# A helical minibinder against a DUF559 domain-containing protein

The target is a DUF559 domain-containing protein from Bacteroidota: MSDMFFGASAEIKRRAKELRKMLTPVEKVLWEVLRNRQLNELKLRRQHPISRFIVDFYCHEHQLIVEVDGEVHLDIDQKERDEGRTFELEELGLKVIRFTNKEVYSDLENVLRKIVSTCKDE

The starting binder has 73 residues: MLSKKEQDRFLDDAYDLVEKYYYKAKKEGNEEVVKLADKVAEVIYDAIDATDDEEWYKYYDKVRKLLKELKAQ

Predicted starting complex, target first:
């Protein structure tokens, strides 16, 4: 079932608190439309510690992780690390959806629609 | 009025306490307390995300009230 931090260490929790003090430009764009339950009354948490990871946005009610990644990927190693991260999070029972920076900047309505639809598929 | 440092300390302490009650209740199968702990955690995150002191103190008051309920369990 659900968990608060899925075994995150004190150090990971502390790092997450520090990360919450700042947002990338793209995360700020998304946060401005997610904060204060603006999207379908969903509460998203920024920079939430889960296991050994800190995730960009987390909805506890729906066990949903939303991550924003750069669209241009550098190499196969980065792609494999992203897939491994997703696999570990999904093994914990969490849903993971990812968007590129371009999608957030250029197709924000679709990003929001997918977040909402993923929550409704429960 | 609490300083920013004191505000941060309050939320950290509140969250640690909520975590304690959550895991104890989960181990005991006490779903009512698990749900209450989850509710308190959500309001703590509202306070973390507050944009000014007026908003912060609104959620601070809610957290204090809900913690009292949680401790009474």
């Amino acid at each position: 079932m659900s968990d608060m931090f899925f075994g995150a260490s004190a150090e990971i929790k502390r790092r997450a608190k520090e990360l919450r003090k700042m947002l990338t430009p793209v995360e700020k764009v998304l946060w401005e439309v997610l904060r204060n339950r603006q999207l379908n009354e969903l509460k998203l948490r920024r920079q939430h510690p889960i296991s050994r990871f800190i995730v960009d946005f987390y909805c506890h009610e729906h066990q949903l992780i939303v991550e924003v990644d750069g669209e241009v990927h550098l190499d196969i190693d980065q792609k494999e690390r992203d897939e491994g991260r997703t696999f570990e999070l999904e093994e914990l029972g969490l849903k993971v959806i990812r968007f590129t920076n371009k999608e957030v900047y250029s197709d924000l309505e679709n990003v929001l629609r997918k977040i909402v639809s993923t929550c409704k598929d429960e | 009025m609490l300083s920013k440092k004191e505000q941060d300390r309050f939320l950290d302490d509140a969250y640690d306490l909520v975590e304690k009650y959550y895991y104890k209740a989960k181990k005991e199968g006490n779903e009512e307390v698990v749900k209450l702990a989850d509710k308190v955690a959500e309001v703590i995150y509202d306070a973390i995300d507050a944009t000014d002191d007026e908003e912060w103190y609104k959620y601070y008051d809610k957290v204090r009230k809900l913690l009292k309920e949680l401790k009474a369990q």

The binder's first helix meets the target's N-terminal loop, Ser2 to Phe5, and its helical Lys13 and Lys17. The second helix faces a largely basic surface that includes target Arg37, Lys43, Arg45, Arg46, His48 and His60.

Every structure and binding outcome here comes from computation, not measurement. Each trial applies one or two swaps to the parent sequence, the best design so far.

## Trial 1: Asp12→Leu + Asp38→Gly

The predicted effect of Asp12→Leu + Asp38→Gly is strongly negative. In the parent, binder Asp12 forms a salt bridge with target Lys17, and binder Asp38 hydrogen-bonds to target His60. Neither replacement side chain can make such bonds, and no reliable complex emerges. Either swap could be responsible.

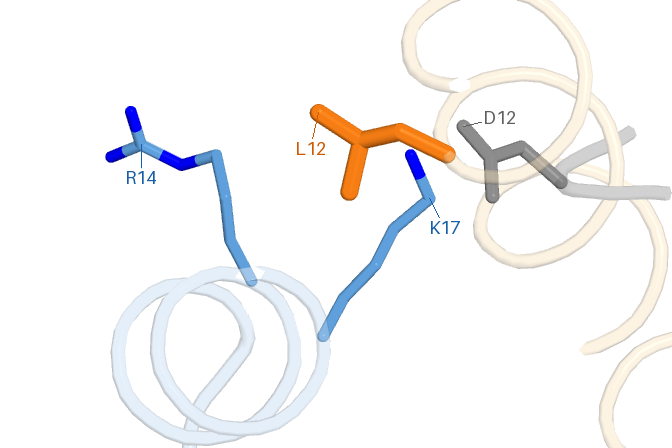
Asp12→Leu near target Arg14 and Lys17, with the old side chain gray, the new one orange and target residues blue. These views use one predicted model apiece and draw its polar contacts as dashes; the text goes by what most predictions agree on, which may be fewer bonds.

## Trial 2: Tyr22→Glu

Tyr22→Glu is expected to hurt badly. The tyrosine lies against target Asp3 and Met4 and hydrogen-bonds to the backbone of target Ser2. With glutamate, the binder's placement becomes uncertain, plausibly because a broad ring gives way to a negative charge beside an acidic target residue.

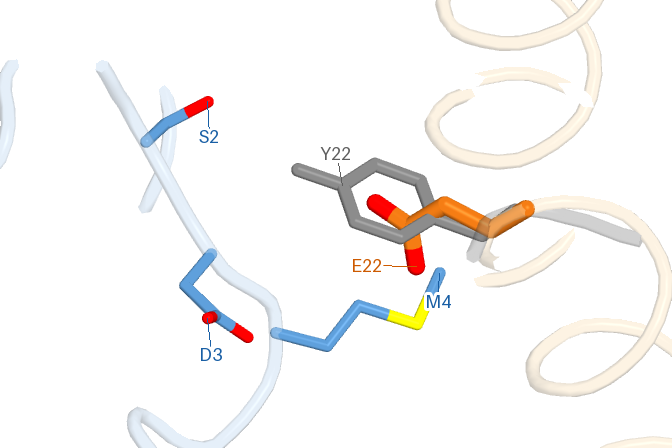
Tyr22→Glu overlaid on the parent's pose, with target Ser2, Asp3 and Met4.

## Trial 3: Tyr45→Leu

With Tyr45→Leu, the design is predicted to bind far more weakly. Binder Tyr45 rests against target Arg45 and His48, hydrogen-bonding to the latter. Leucine is hydrophobic but has neither a flat face nor a hydroxyl, which may explain why the model finds no convincing arrangement.

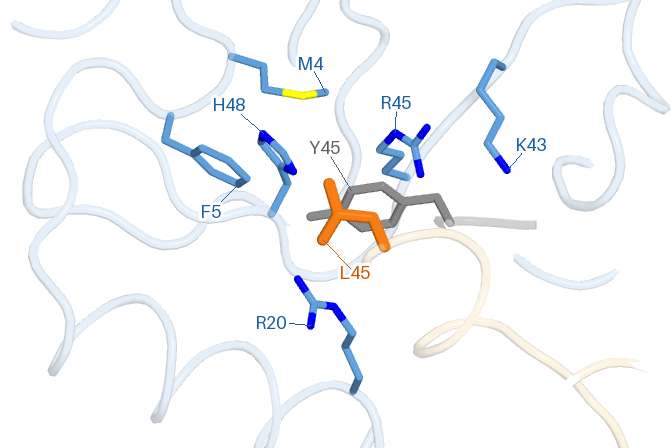
Tyr45→Leu among target residues including Arg20, Arg45 and His48.

## Trial 4: Glu19→Phe + Tyr22→Thr

Glu19→Phe + Tyr22→Thr has a large negative predicted effect. Binder Glu19 touches target Phe5 while pairing with target Lys13, and phenylalanine cannot supply that charge. Threonine offers the target's N-terminal loop much less surface than tyrosine. The complex is left unresolved, and the two costs cannot be separated.

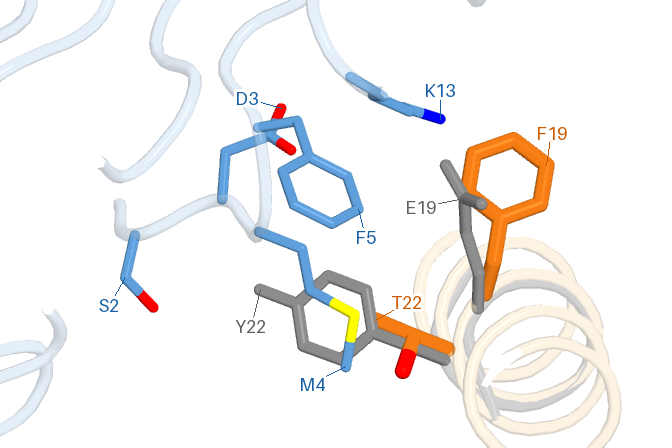
Glu19→Phe + Tyr22→Thr superimposed on the parent's pose, near target Asp3, Met4, Phe5 and Lys13.

## Trial 5: Ala37→Gly + Ala41→Pro

Ala37→Gly + Ala41→Pro is expected to hurt severely. Both alanines only graze target Met4, and Ala41 also brushes target Arg45, so lost contacts hardly explain why no dependable binding mode remains. Damage to the second helix is likelier: glycine loosens a helix, and proline interrupts its backbone hydrogen bonds.

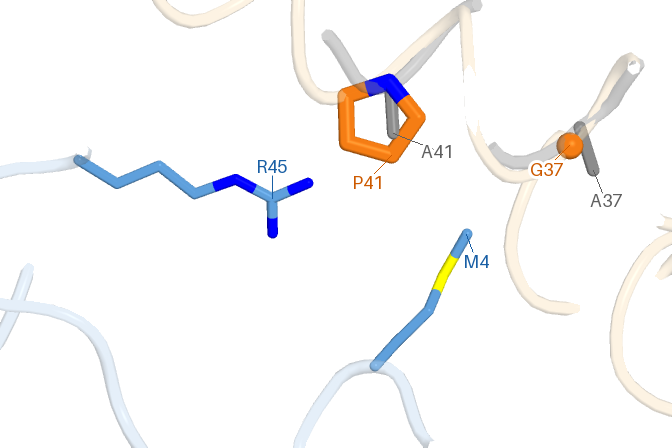
Ala37→Gly + Ala41→Pro overlaid on the parent's pose, with target Met4 and Arg45.

## Trial 6: Asp38→Tyr

The Asp38→Tyr variant is predicted to bind more weakly. The aspartate hydrogen-bonds to target His60, whereas the tyrosine variant cannot be positioned with confidence. A bulky, rigid ring may fit poorly between that histidine and the target's N-terminal loop.

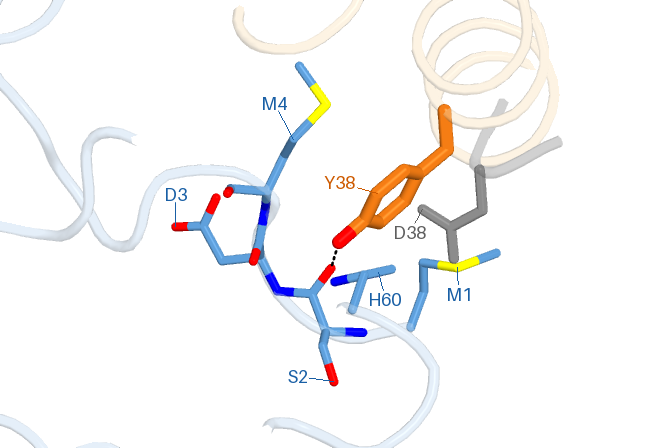
Asp38→Tyr beside target Met1 to Met4 and His60.

## Trial 7: Glu42→Asp

Glu42→Asp is expected to help greatly. Like the glutamate, the aspartate lies against target Lys43 and forms a salt bridge with target Arg45. The differences appear elsewhere. Binder Tyr22 gains a hydrogen bond to the backbone of target Met4, binder Lys26 pairs with target Asp3, and the backbone of binder Asp38 bonds to target Arg45. Binder Asp49 loses its bridge to target Lys43.

Keeping the charge on a side chain one carbon shorter may let the helices settle more snugly. This variant becomes the parent sequence.

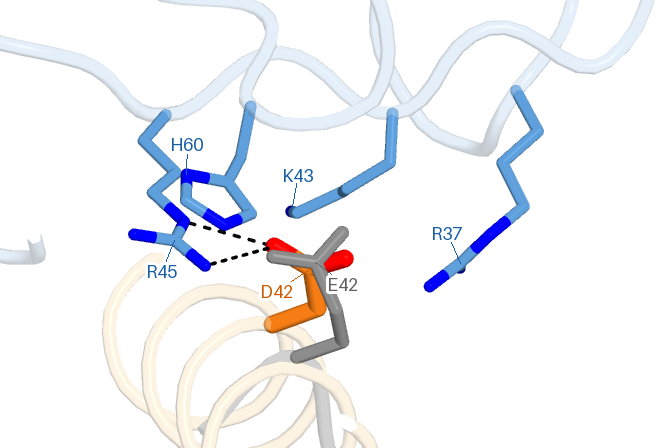
Glu42→Asp with target Arg37, Lys43, Arg45 and His60.

## Trial 8: Glu19→Asp

For Glu19→Asp, the predicted effect is sharply negative. The aspartate keeps the contacts with target Phe5 and Lys13 and bonds to the backbone of target Met4, but its charge sits close to target Asp3. Binder Tyr22 and Tyr23 lose hydrogen bonds to that same loop. Repulsion may unsettle the loop, outweighing a new contact between binder Ala41 and target Met4.

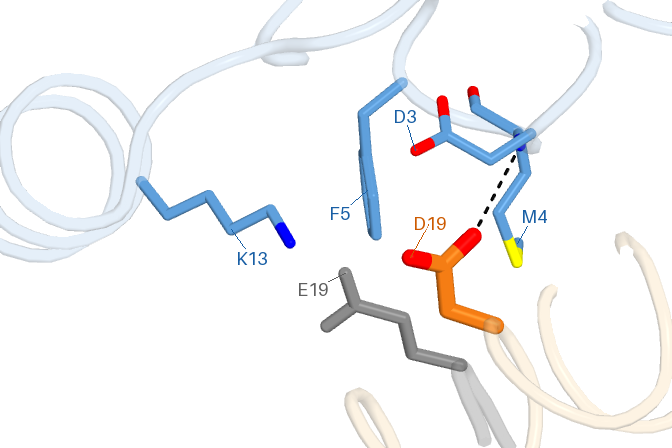
Glu19→Asp with target Asp3, Met4, Phe5 and Lys13.

## Trial 9: Tyr23→Asp + Asp38→Glu

Tyr23→Asp + Asp38→Glu is expected to hurt. Binder Tyr23 contacts and hydrogen-bonds to both target Asp3 and Phe5, the latter through its backbone. Aspartate replaces all this with a like charge near target Asp3, and binder Lys26 loses its hold on the loop. Glu38 still engages target His60 but lacks the backbone bond to target Arg45. Position 23 looks the likelier cause, though it is not isolated.

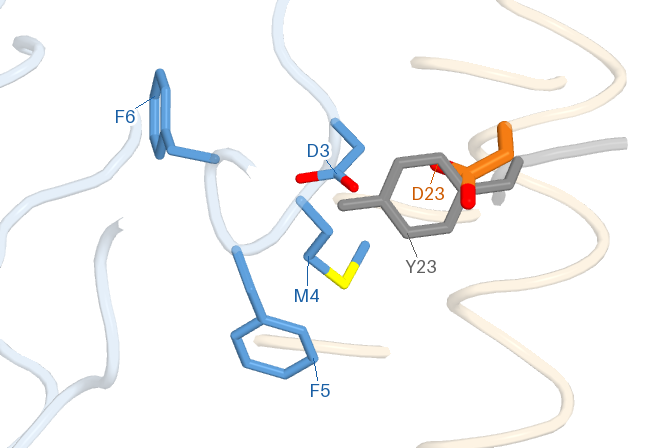
Tyr23→Asp beside target Asp3, Met4, Phe5 and Phe6.

## Trial 10: Tyr23→Trp + Ala37→Glu

With Tyr23→Trp + Ala37→Glu, the binder is predicted to bind much more weakly, and no trustworthy complex is found. Tryptophan is aromatic but lacks the hydroxyl that tyrosine offers the target's loop. Glutamate puts bulk and charge where alanine just skims target Met4. Either could disturb the fit.

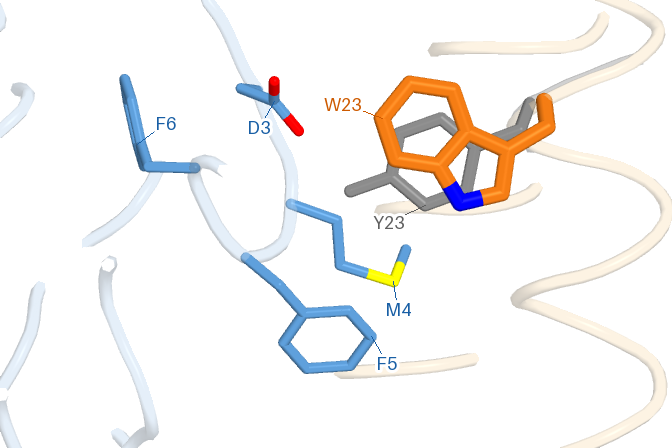
Tyr23→Trp superimposed on the parent's pose, with target Asp3 to Phe6.

## Trial 11: Val18→Ala + Tyr22→Ile

The predicted effect of Val18→Ala + Tyr22→Ile is heavily negative. Both original residues lean against target Met4, and the tyrosine also bonds to the loop's backbone. The smaller replacements probably leave the methionine poorly covered, consistent with the lack of a well-defined docking position.

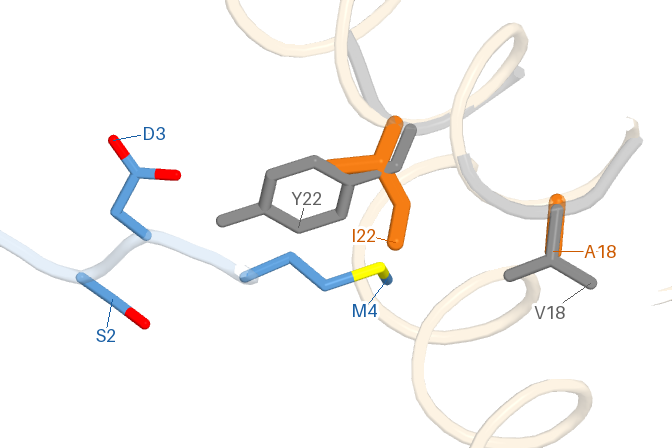
Val18→Ala + Tyr22→Ile overlaid on the parent's pose, near target Ser2, Asp3 and Met4.

## Trial 12: Asp38→Gln

Asp38→Gln is expected to help. Glutamine preserves the aspartate's contacts with target His60 and the backbone bond to target Arg45, adds another hydrogen bond to that arginine, and reaches target Met4. A flexible, neutral amide can both donate and accept hydrogen bonds, and it seems to suit this space better than the short acid or the large tyrosine. Gln38 joins Asp42 in the parent sequence.

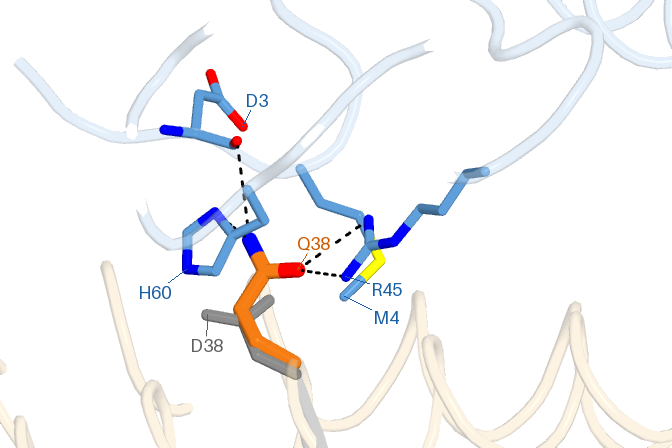
Asp38→Gln with target Asp3, Met4, Arg45 and His60.

## Trial 13: Thr51→Lys

The Thr51→Lys variant is predicted to bind more weakly. The threonine, in a binder loop, scarcely reaches target Arg35, while lysine lies against it. The added contact brings two positive groups together, so repulsion may cancel any benefit of the extra surface.

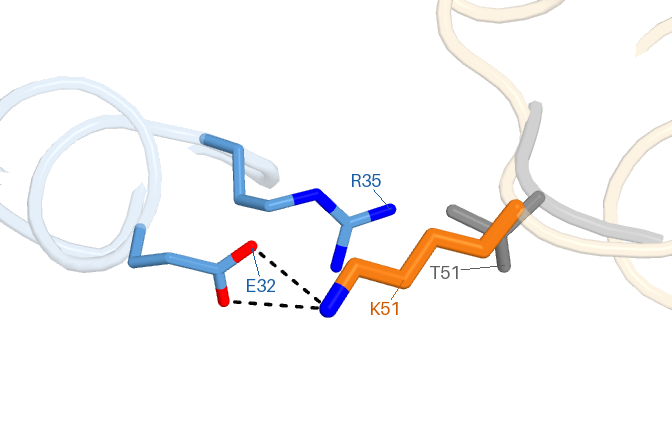
Thr51→Lys near target Glu32 and Arg35.

## Trial 14: Asp8→Glu + Tyr22→Phe

Asp8→Glu + Tyr22→Phe has a positive predicted effect. Binder Asp8 pairs with target Lys17. The longer glutamate keeps that bridge, lies along the lysine and also reaches target Lys21. Phenylalanine retains the ring contacts with target Asp3 and Met4 while giving up the hydrogen bond to the Met4 backbone.

Elsewhere, binder Glu31 meets target Met1, while binder Lys26 loses its bridge to target Asp3 and binder Gln38 leaves target Met4. Neither swap can be credited alone, and both enter the parent sequence.

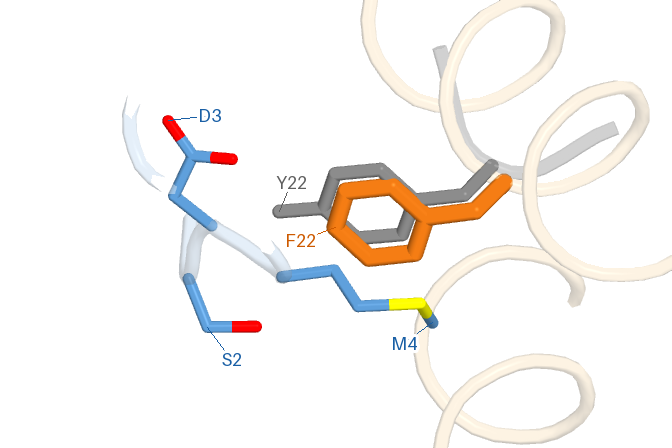
Tyr22→Phe against target Ser2, Asp3 and Met4.

## Trial 15: Phe22→Lys + Glu31→Arg

Phe22→Lys + Glu31→Arg is expected to hurt considerably. It removes the ring beside target Asp3 and Met4 and reverses the charge of the residue touching target Met1. Although lysine could in principle pair with that aspartate, no credible complex appears. As in earlier trials, losing the ring at position 22 is a plausible cause, but the arginine may contribute.

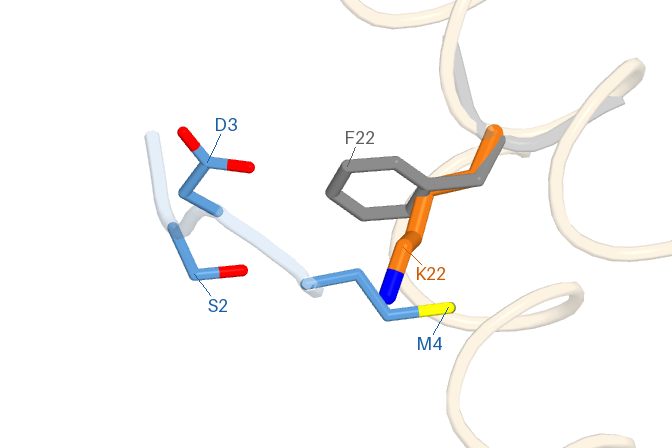
Phe22→Lys superimposed on the parent's pose, with target Ser2, Asp3 and Met4.

## Trial 16: Asp42→Arg

With Asp42→Arg, the design is predicted to bind far more weakly. In this parent, the aspartate touches target Lys43, pairs with target Arg45 and hydrogen-bonds to target His60. Arginine brings a long, positive side chain into these basic surroundings. Repulsion and crowding probably explain why the binder finds no settled position.

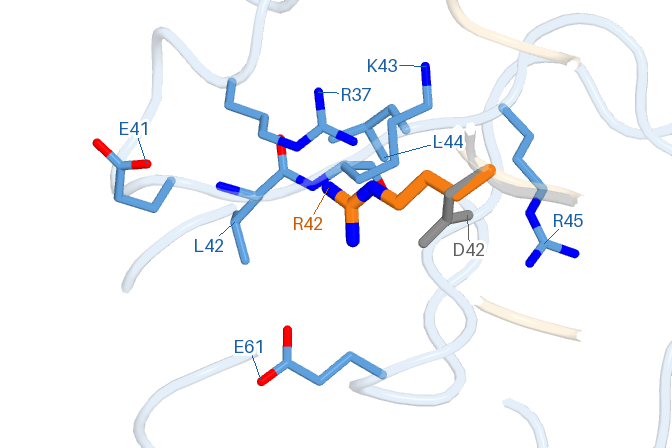
Asp42→Arg overlaid on the parent's pose, among target residues including Arg37, Lys43 and Arg45.

## Trial 17: Glu8→Val + Phe22→Tyr

The predicted effect of Glu8→Val + Phe22→Tyr is strongly negative. Valine forfeits the salt bridges to target Lys17 and Lys21 and only brushes the former. Tyrosine restores the hydrogen bond to the backbone of target Met4, though binder Glu31, Gln38 and Ala41 lose contacts with that loop. Since earlier parents accommodate Tyr22, the missing charge at position 8 is the likelier main cost.

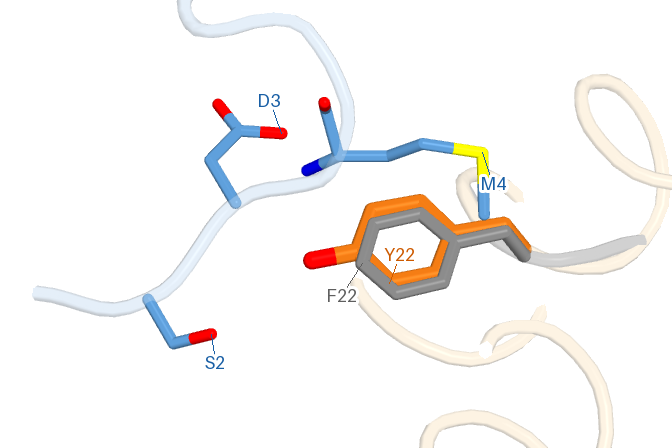
Phe22→Tyr with target Ser2, Asp3 and Met4.

## Trial 18: Phe22→Tyr + Tyr23→Lys

Phe22→Tyr + Tyr23→Lys is expected to hurt. Tyr22 still covers target Asp3 and Met4 and also touches target Ser2. Lys23, however, makes no lasting contact, abandoning the tyrosine's hold on target Asp3 and Phe5. Binder Lys26 and Gln38 also lose hydrogen bonds to the loop's backbone. This points toward position 23, although the swaps are not separated.

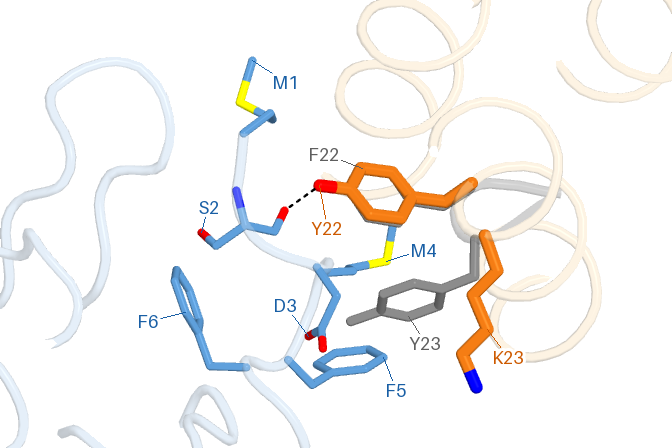
Phe22→Tyr + Tyr23→Lys beside target Met1 to Phe6.

## The resulting design

The best design is that of trial 14, carrying Asp8→Glu + Tyr22→Phe + Asp38→Gln + Glu42→Asp. Its interface is modelled with confidence, and it is predicted to bind far more tightly than the starting design.

Its sequence is: MLSKKEQERFLDDAYDLVEKYFYKAKKEGNEEVVKLAQKVADVIYDAIDATDDEEWYKYYDKVRKLLKELKAQ

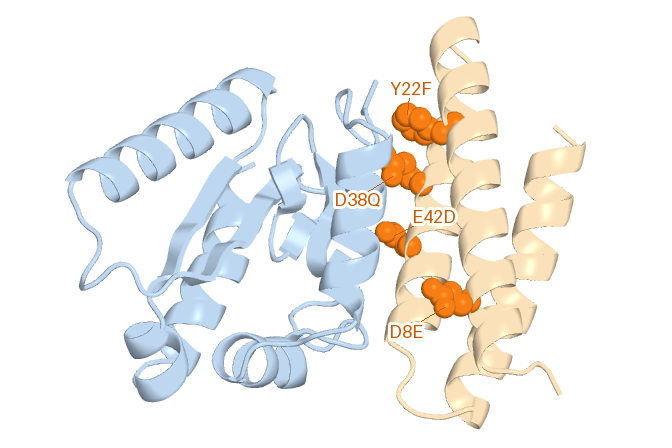
The whole final complex, with the target pale blue, the binder pale orange and side chains that differ from the start as orange spheres.

## What this target wants

The predictions favor acidic side chains opposite the target's basic residues. Binder Glu8, Asp12 and Glu19 meet target Lys13, Lys17 and Lys21. Binder Asp42 pairs with target Arg45, supported by binder Asp46, Asp49 and Glu55, which are untested. Length matters as well as charge: aspartate is preferred at position 42, but glutamate at 19.

For the target's N-terminal loop, the predictions favor a ring at binder position 22, with phenylalanine in the best design, and tyrosine at 23. Binder Tyr15 and Val18 add contact with target Phe5 and Met4. On the second helix, glutamine suits position 38, and tyrosine at 45 provides both a flat face and hydrogen bonds for target Arg20 and His48.

The predictions disfavor positive charge at binder positions 42 and 51, a bulky ring at 38, leucine at 45, and new acids close to target Asp3. On the evidence of paired swaps, they also argue against removing the acids at 8 and 12 or putting glycine and proline into the second helix.